# Reshaping a nanobody against a DUF2299 protein

The target was a DUF2299 domain-containing protein from Thermoprotei. Its binding site centered on strands and loops where charged side chains lay beside hydrophobic ones.

Target sequence: MEEEYIDVHEGGREYWLQKIADHIKLRGFRYEAHGDNIRIILERGVTIDFGSEPEGLCFYSRVMLPSGDDHDEINDYISDMSIFIKIASIMPRPVSYVVDESMSDYKILNMKRCFKSFEEVINVIDRLYDHFSQEGRNTSE

Starting nanobody: QVQLVESGGGLVQPGRSLRLSCAASGYTIGYYHNAWYRQAPGKQRELVASISVKSSIKYADSVKGRFTISRDNGKNTVYLQMNSLKPEDTAVYYCNVDLGRYWGQGTQVTVSS

The predicted pose of the binder on its target:
Amino acid sequence: MEEEYIDVHEGGREYWLQKIADHIKLRGFRYEAHGDNIRIILERGVTIDFGSEPEGLCFYSRVMLPSGDDHDEINDYISDMSIFIKIASIMPRPVSYVVDESMSDYKILNMKRCFKSFEEVINVIDRLYDHFSQEGRNTSE
Amino acid sequence: QVQLVESGGGLVQPGRSLRLSCAASGYTIGYYHNAWYRQAPGKQRELVASISVKSSIKYADSVKGRFTISRDNGKNTVYLQMNSLKPEDTAVYYCNVDLGRYWGQGTQVTVSS
């Protein structure tokens, strides 16, 4: 089996990021592009970012952890976390998690999953589409 | 590329008002958490006000009733209306977008007799 491998060196980063952006656009995701960063914007402002690393193209997502006992803050956290968990369930394992405590007033839980195979990246984007766009997919008018 | 440009700072007397603006380009502010932070010399940066994607608003206790955060999605701009300014409000004010991901350069607010 021959796989198309992602080469992020020697100018390949722009090539692969453009191919990913084209696929994201084909699926009709709300997205933004910022130089070397492509971002899918899901409901409630939860995002999936694509970045290039030495190990390949990486998916990133994050959620703010609650800082106190305010009911509105906790309800927002639960709603945002449900989306974050759904993203994590779509990713092939292992997925890396890191808590960012650089801000004094909140913590951010980050996820990262990197791929060297373009087919794997596209498969993940297609699974995201299936799980987040079910209504649009089934209304072919 | 994402850019944030703050404006509206300055030197004012106590009791006066200022309106800070944070004009954004390269992203849509309505998709993200937006916040104003401030940092006085020798002190830690502190949250002043924030507005969530669902428009839930939070203020520091020290500014409640005096400051108002808002945003105008049509102009892609976040505002901080600062009324009844006090000398303790003196600080560099920073616009923050996406939970610490993007920061402006800061605008100085000085409240002095």

All structures and judgments of binding here came from computation, not experiment. Numbering runs sequentially along each chain, without an antibody scheme.

At the start, the binder's first recognition loop, CDR1, lay against target R30, E32 and H34. CDR2 met target R44 and G45, while CDR3 reached target R39, R62, M64, Y106 and I108. Each candidate made replacements in the best design so far, and only improvements were carried forward.

## G26->D/R101->L

Binder G26 made a backbone hydrogen bond to target H34, and R101 formed a salt bridge with target D49 near two target arginines. Replacing them with aspartate and leucine was predicted to destabilize the complex. No reliable pose emerged, so lost glycine flexibility and lost charge pairing remained only possible causes.

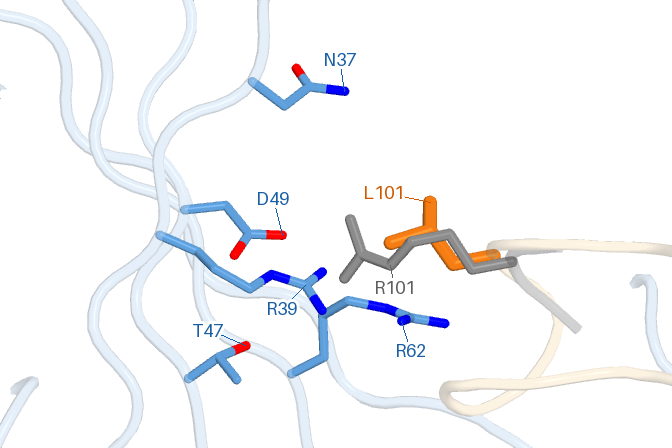
R101->L, with the old side chain gray, the new one orange, and target residues including R39, D49 and R62 blue. Only one of the repeated predictions is pictured each time, with dashes for its possible hydrogen bonds; the text counts only contacts that most of the models share.

## Y32->W/D98->G

Binder Y32 hydrogen-bonded to target E32 and R39, while D98 formed salt bridges with target R39 and R62. This candidate was predicted to destabilize the complex greatly, and its placement was uncertain. Glycine cannot form those bridges, though the larger tryptophan may also have interfered.

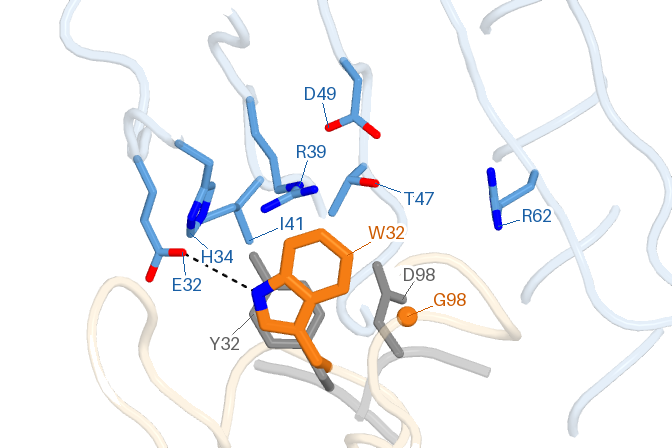
Y32->W/D98->G near target E32, R39 and R62.

## T28->V/K54->P/D98->E

Binder T28 hydrogen-bonded to target E32, K54 lay against the similarly charged target R44, and D98 paired with target R39 and R62. A large destabilization was predicted. With three replacements and no dependable structure, the cause stayed open.

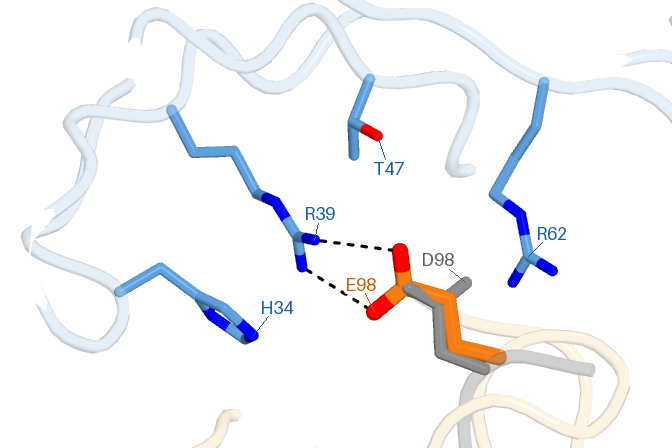
D98->E beside target H34, R39 and R62.

## L99->M

Binder L99 rested against target M64, Y106 and I108. Methionine was predicted to leave stability essentially unchanged and was not kept. It touched target R62 and M64, and its backbone hydrogen bond moved from target Y106 to R62, apparently an even exchange.

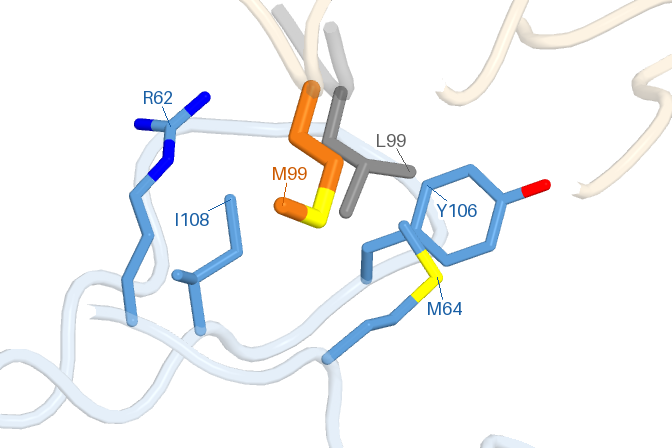
L99->M among target R62, M64, Y106 and I108.

## Y32->F/L99->I

This candidate removed the hydroxyl of binder Y32, which bonded to target E32 and R39, and altered the branching of L99 beside target M64. It was predicted to destabilize the complex and gave no trustworthy pose. Either missing hydrogen bonds or poorer packing could have been responsible.

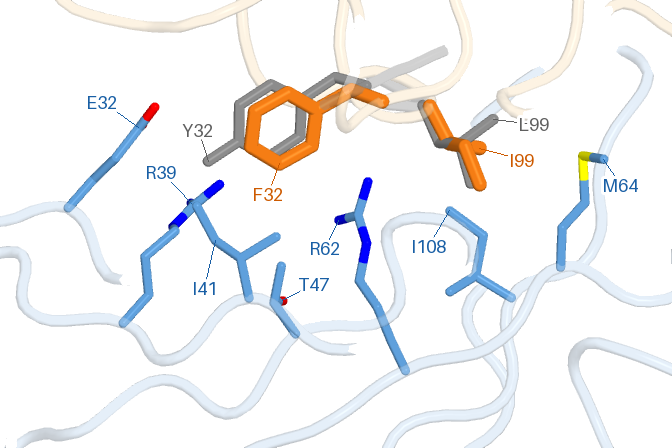
Y32->F/L99->I with target E32, R39, M64 and I108.

## V53->W/L99->M

Binder V53 touched target R44 and G45, while L99 occupied the hydrophobic patch around target M64. The pair was predicted to stabilize the complex and gave the new best design so far.

W53 added contact with target E43 and a hydrogen bond to target D80. M99 reached across target G45, R62, V63, M64 and I108. Since methionine alone had been neutral, tryptophan's broad ring probably supplied the gain, by itself or in cooperation with M99.

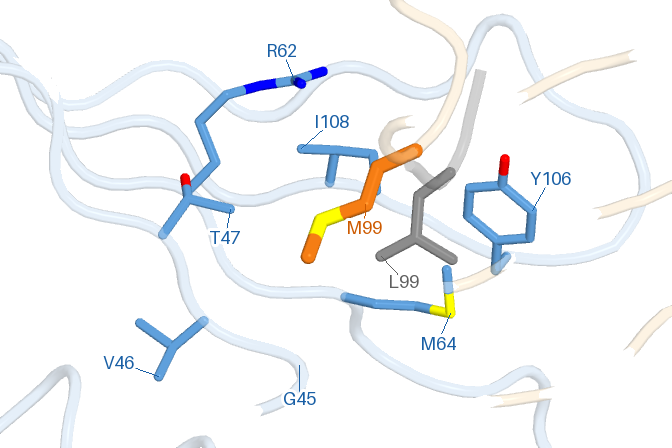
L99->M surrounded by target G45, R62, M64 and I108.

## Y31->H/D98->W

Binder Y31 hydrogen-bonded to target R30 and leaned on target I41 and E43, while D98 engaged target H34, R39 and R62. The prediction was severe destabilization, without a settled pose. A bulky neutral ring was plausibly a poor substitute for an acid beside two arginines, although H31 could have contributed.

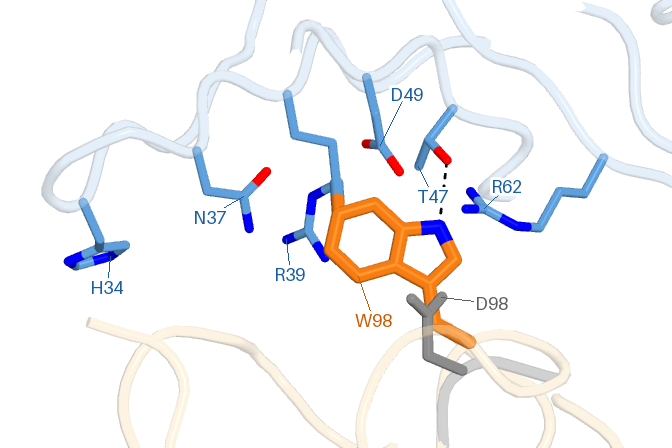
D98->W near target H34, R39 and R62.

## D98->E

Binder D98, partner to target H34, R39 and R62, was lengthened by one carbon. This alone was predicted to destabilize the complex. Glutamate kept both salt bridges but lost the hydrogen bond to target H34 and approached the negative target D49. Reach therefore seemed to matter as well as charge.

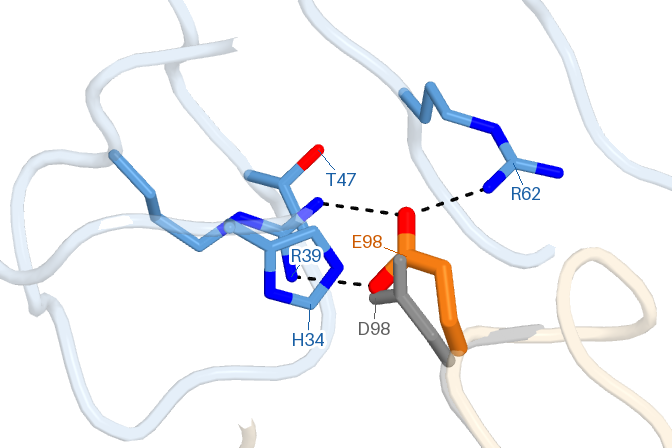
D98->E with target H34, R39, T47 and R62.

## S56->D/D98->T

Binder S56 hydrogen-bonded to target E73, and D98 bridged target R39 and R62. Replacing both was predicted to destabilize the complex sharply, leaving the pose unresolved. Likely liabilities were an acid placed near another acid and the loss of the arginines' countercharge.

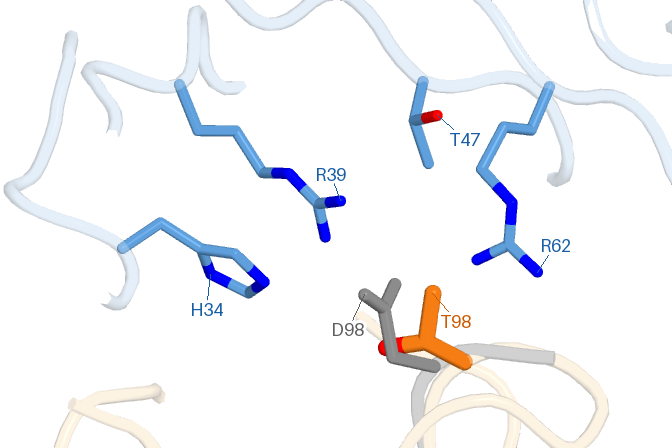
D98->T, overlaid on the earlier design's pose, near target R39 and R62.

## Y27->I/Y31->T/Y102->I

Binder Y27 and Y102 lay against target H34, while Y31 met target R30, I41 and E43. Exchanging all three rings was predicted to be strongly destabilizing. I27 and T31 only grazed the target, and I102 made no lasting contact, suggesting that the smaller side chains covered too little surface.

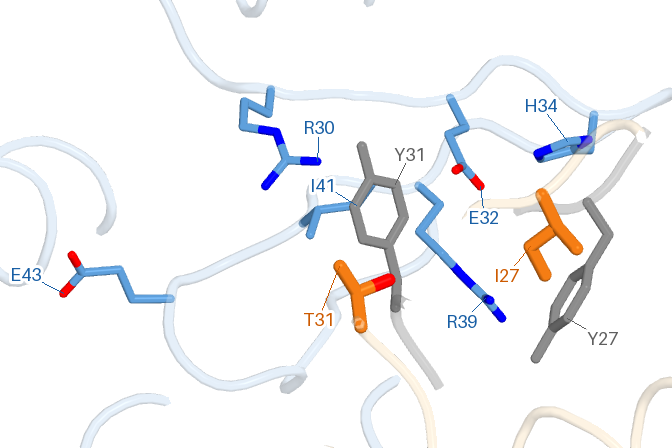
Y27->I/Y31->T beside target R30, E32, H34 and I41.

## S56->H

Binder S56 touched and hydrogen-bonded to target E73. Histidine was predicted to stabilize the complex and was carried forward. It bonded to target D76 instead, while binder K58 lost a salt bridge to target D70. The longer side chain may have fitted this acidic helix better, though the contacts did not fully explain the gain.

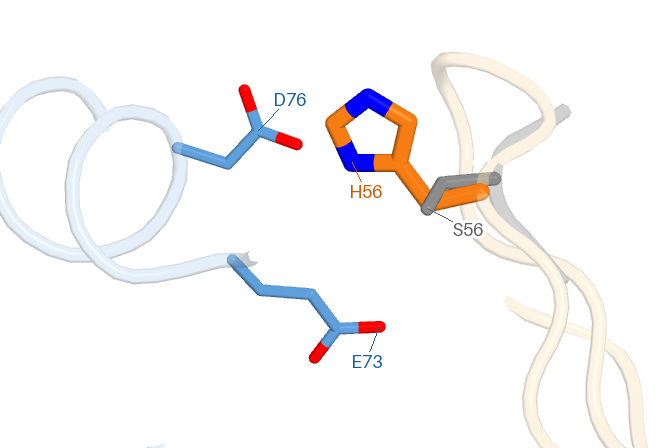
S56->H next to target E73 and D76.

## H33->F/K54->R

Binder H33 rested on target M64, and K54 just brushed target D76. This combination was predicted to destabilize the complex. Yet F33 added contact with target Y106, and R54 formed a salt bridge with target D76, so the contacts left the loss unexplained.

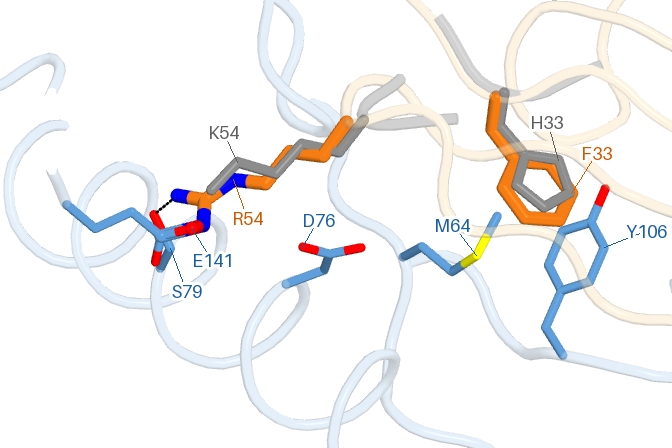
H33->F/K54->R with target M64, D76 and Y106.

## T28->K/M99->H

Binder T28 lightly touched target E32, whereas M99 nestled among target G45, R62, V63, M64 and I108. The complex was predicted to be far less stable, and no clear pose was found. A rigid, polar histidine may have fitted poorly where methionine could bend, but its effect was not isolated.

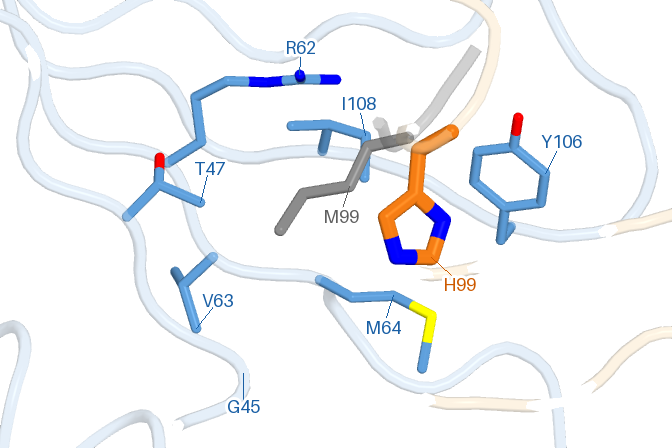
M99->H among target G45, R62, M64 and I108.

## H56->N/R101->Y

Binder H56 hydrogen-bonded to target D76, and R101 sat near the positive target R39 and R62. These replacements were predicted to destabilize the complex substantially. N56 retained that bond, and Y101 settled against target H34 and R62 without the charge repulsion. Nothing in these contacts accounted for the decline.

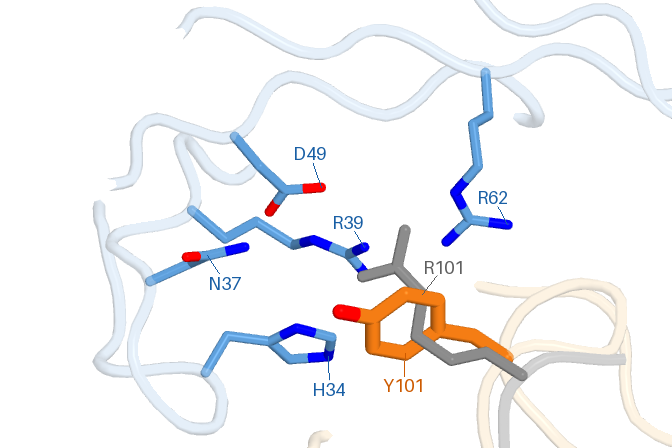
R101->Y near target H34, R39 and R62.

## H33->R/K54->R/Y102->N

Binder H33 contacted target M64, while K54 and Y102 only skimmed target D76 and H34, respectively. Together the replacements were predicted to stabilize the complex, and all three were kept.

R33 lay along target M64 and Y106 and formed a salt bridge with target D105. R54 paired with target D76 despite nearby target R44, and N102 had no persistent partner. Because R54 had also appeared in the unfavorable F33 candidate, the R33 bridge was a plausible explanation, although N102 could have mattered too.

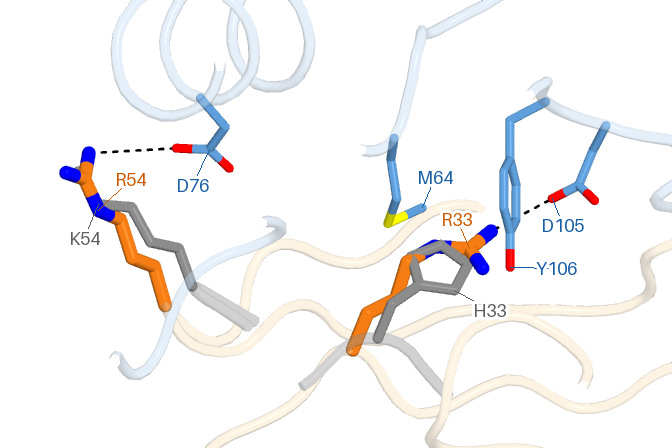
H33->R/K54->R with target M64, D76, D105 and Y106.

## Y27->N/Y32->P/R54->H

Binder Y27 touched target H34, Y32 engaged target E32 and R39, and R54 paired with target D76. A steep loss of stability was predicted. The binder shifted, bringing P32 against target M64 and I108, while N27 and H54 hydrogen-bonded to target H34 and D80, respectively. These contacts apparently failed to compensate for those given up.

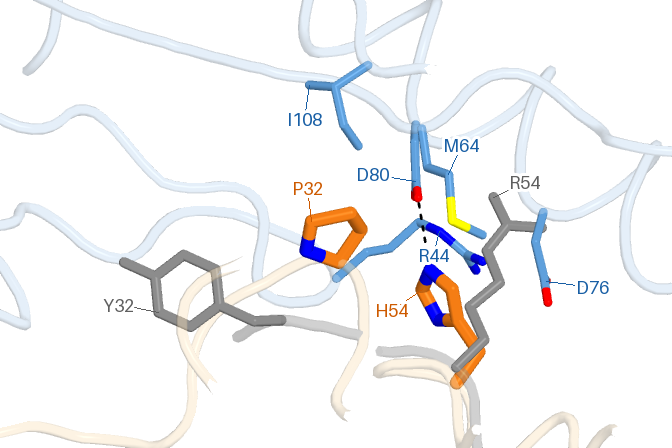
Y32->P/R54->H near target R44, M64, D80 and I108, with the old binder overlaid on the new pose.

## R33->L/D98->P

Binder R33 and D98 formed salt bridges with target D105 and R39, respectively. Making both nonpolar was predicted to destabilize the complex heavily. L33 still touched target M64 and Y106, and P98 met target M103 and Y106, but this packing probably could not replace the charge pairs.

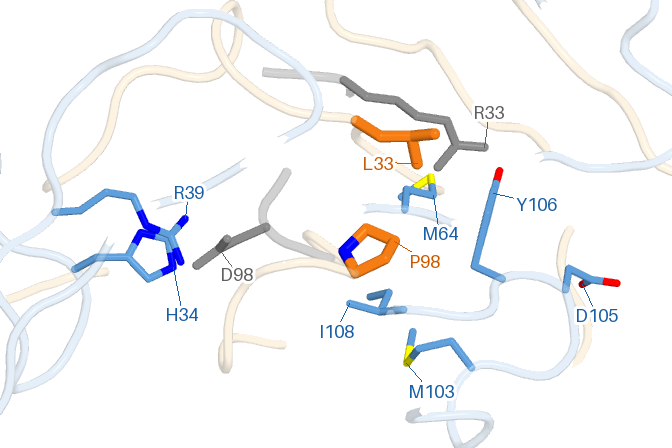
R33->L/D98->P with target R39, M64, D105 and Y106.

## Y27->E/Y31->F/D98->E

Binder Y27 leaned on target H34, Y31 hydrogen-bonded to target R30, and D98 paired with target R39. This candidate was predicted to destabilize the complex greatly. Both glutamates bonded to target H34, and E98 bridged target R39 and R62. However, F31 lost target R30 and binder G26 lost its backbone bond, so a loosened CDR1 may have outweighed the additions.

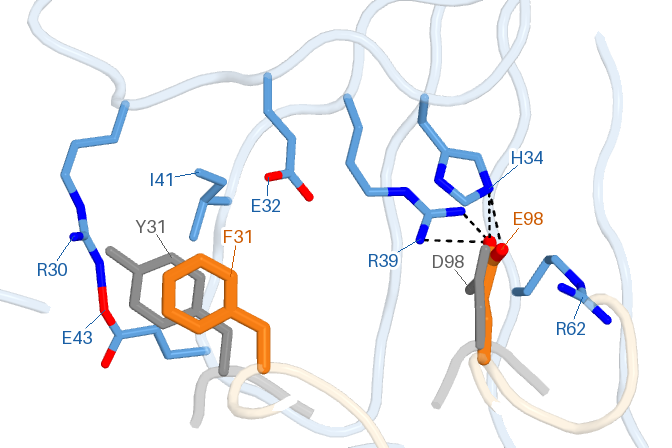
Y31->F/D98->E near target R30, H34, R39 and R62.

## The final design

The best design overall carried H33->R/V53->W/K54->R/S56->H/L99->M/Y102->N. It was predicted to form a far more stable complex than the starting nanobody, with a confidently modelled interface.

Final sequence: QVQLVESGGGLVQPGRSLRLSCAASGYTIGYYRNAWYRQAPGKQRELVASISWRSHIKYADSVKGRFTISRDNGKNTVYLQMNSLKPEDTAVYYCNVDMGRNWGQGTQVTVSS

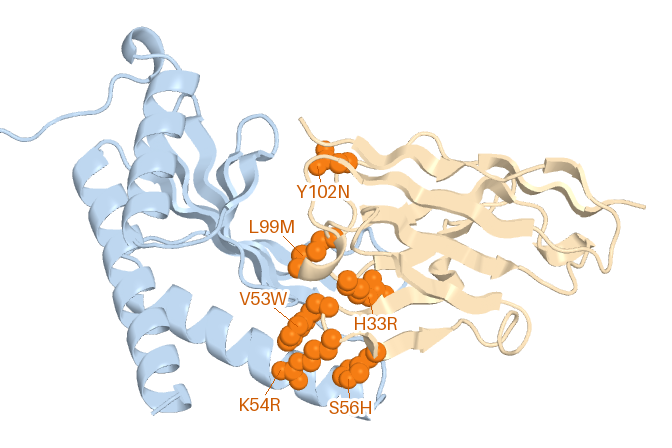
The whole final complex, with the target pale blue, the binder pale orange and the replaced side chains as orange spheres.

## What this target wants from a binder

In CDR3, the predictions favored a short acid at binder position 98, facing target R39. Every candidate that replaced this aspartate fared worse, including glutamate alone. Position 99 suited a flexible hydrophobic side chain against target M64 and I108.

In CDR2, they favored a large aromatic at 53 against target E43 and R44, with histidine at 56 and basic residues at 54 and 58 facing the acidic helix. In the final model, binder R54 paired with target D76, H56 rested on target D72, and K58 paired with target E73.

In CDR1, the preferred design kept tyrosines at 27, 31 and 32 along target H34, R30 and E32, and placed arginine at 33 beside target D105. Framework residues Y37 and W103 covered target M103.

The predictions argued against removing the charge at binder 98 or shrinking the CDR1 rings. Candidates with new prolines, histidine at 99 or a replacement for R101 also fared poorly, although those changes always came with others and their individual costs remained uncertain.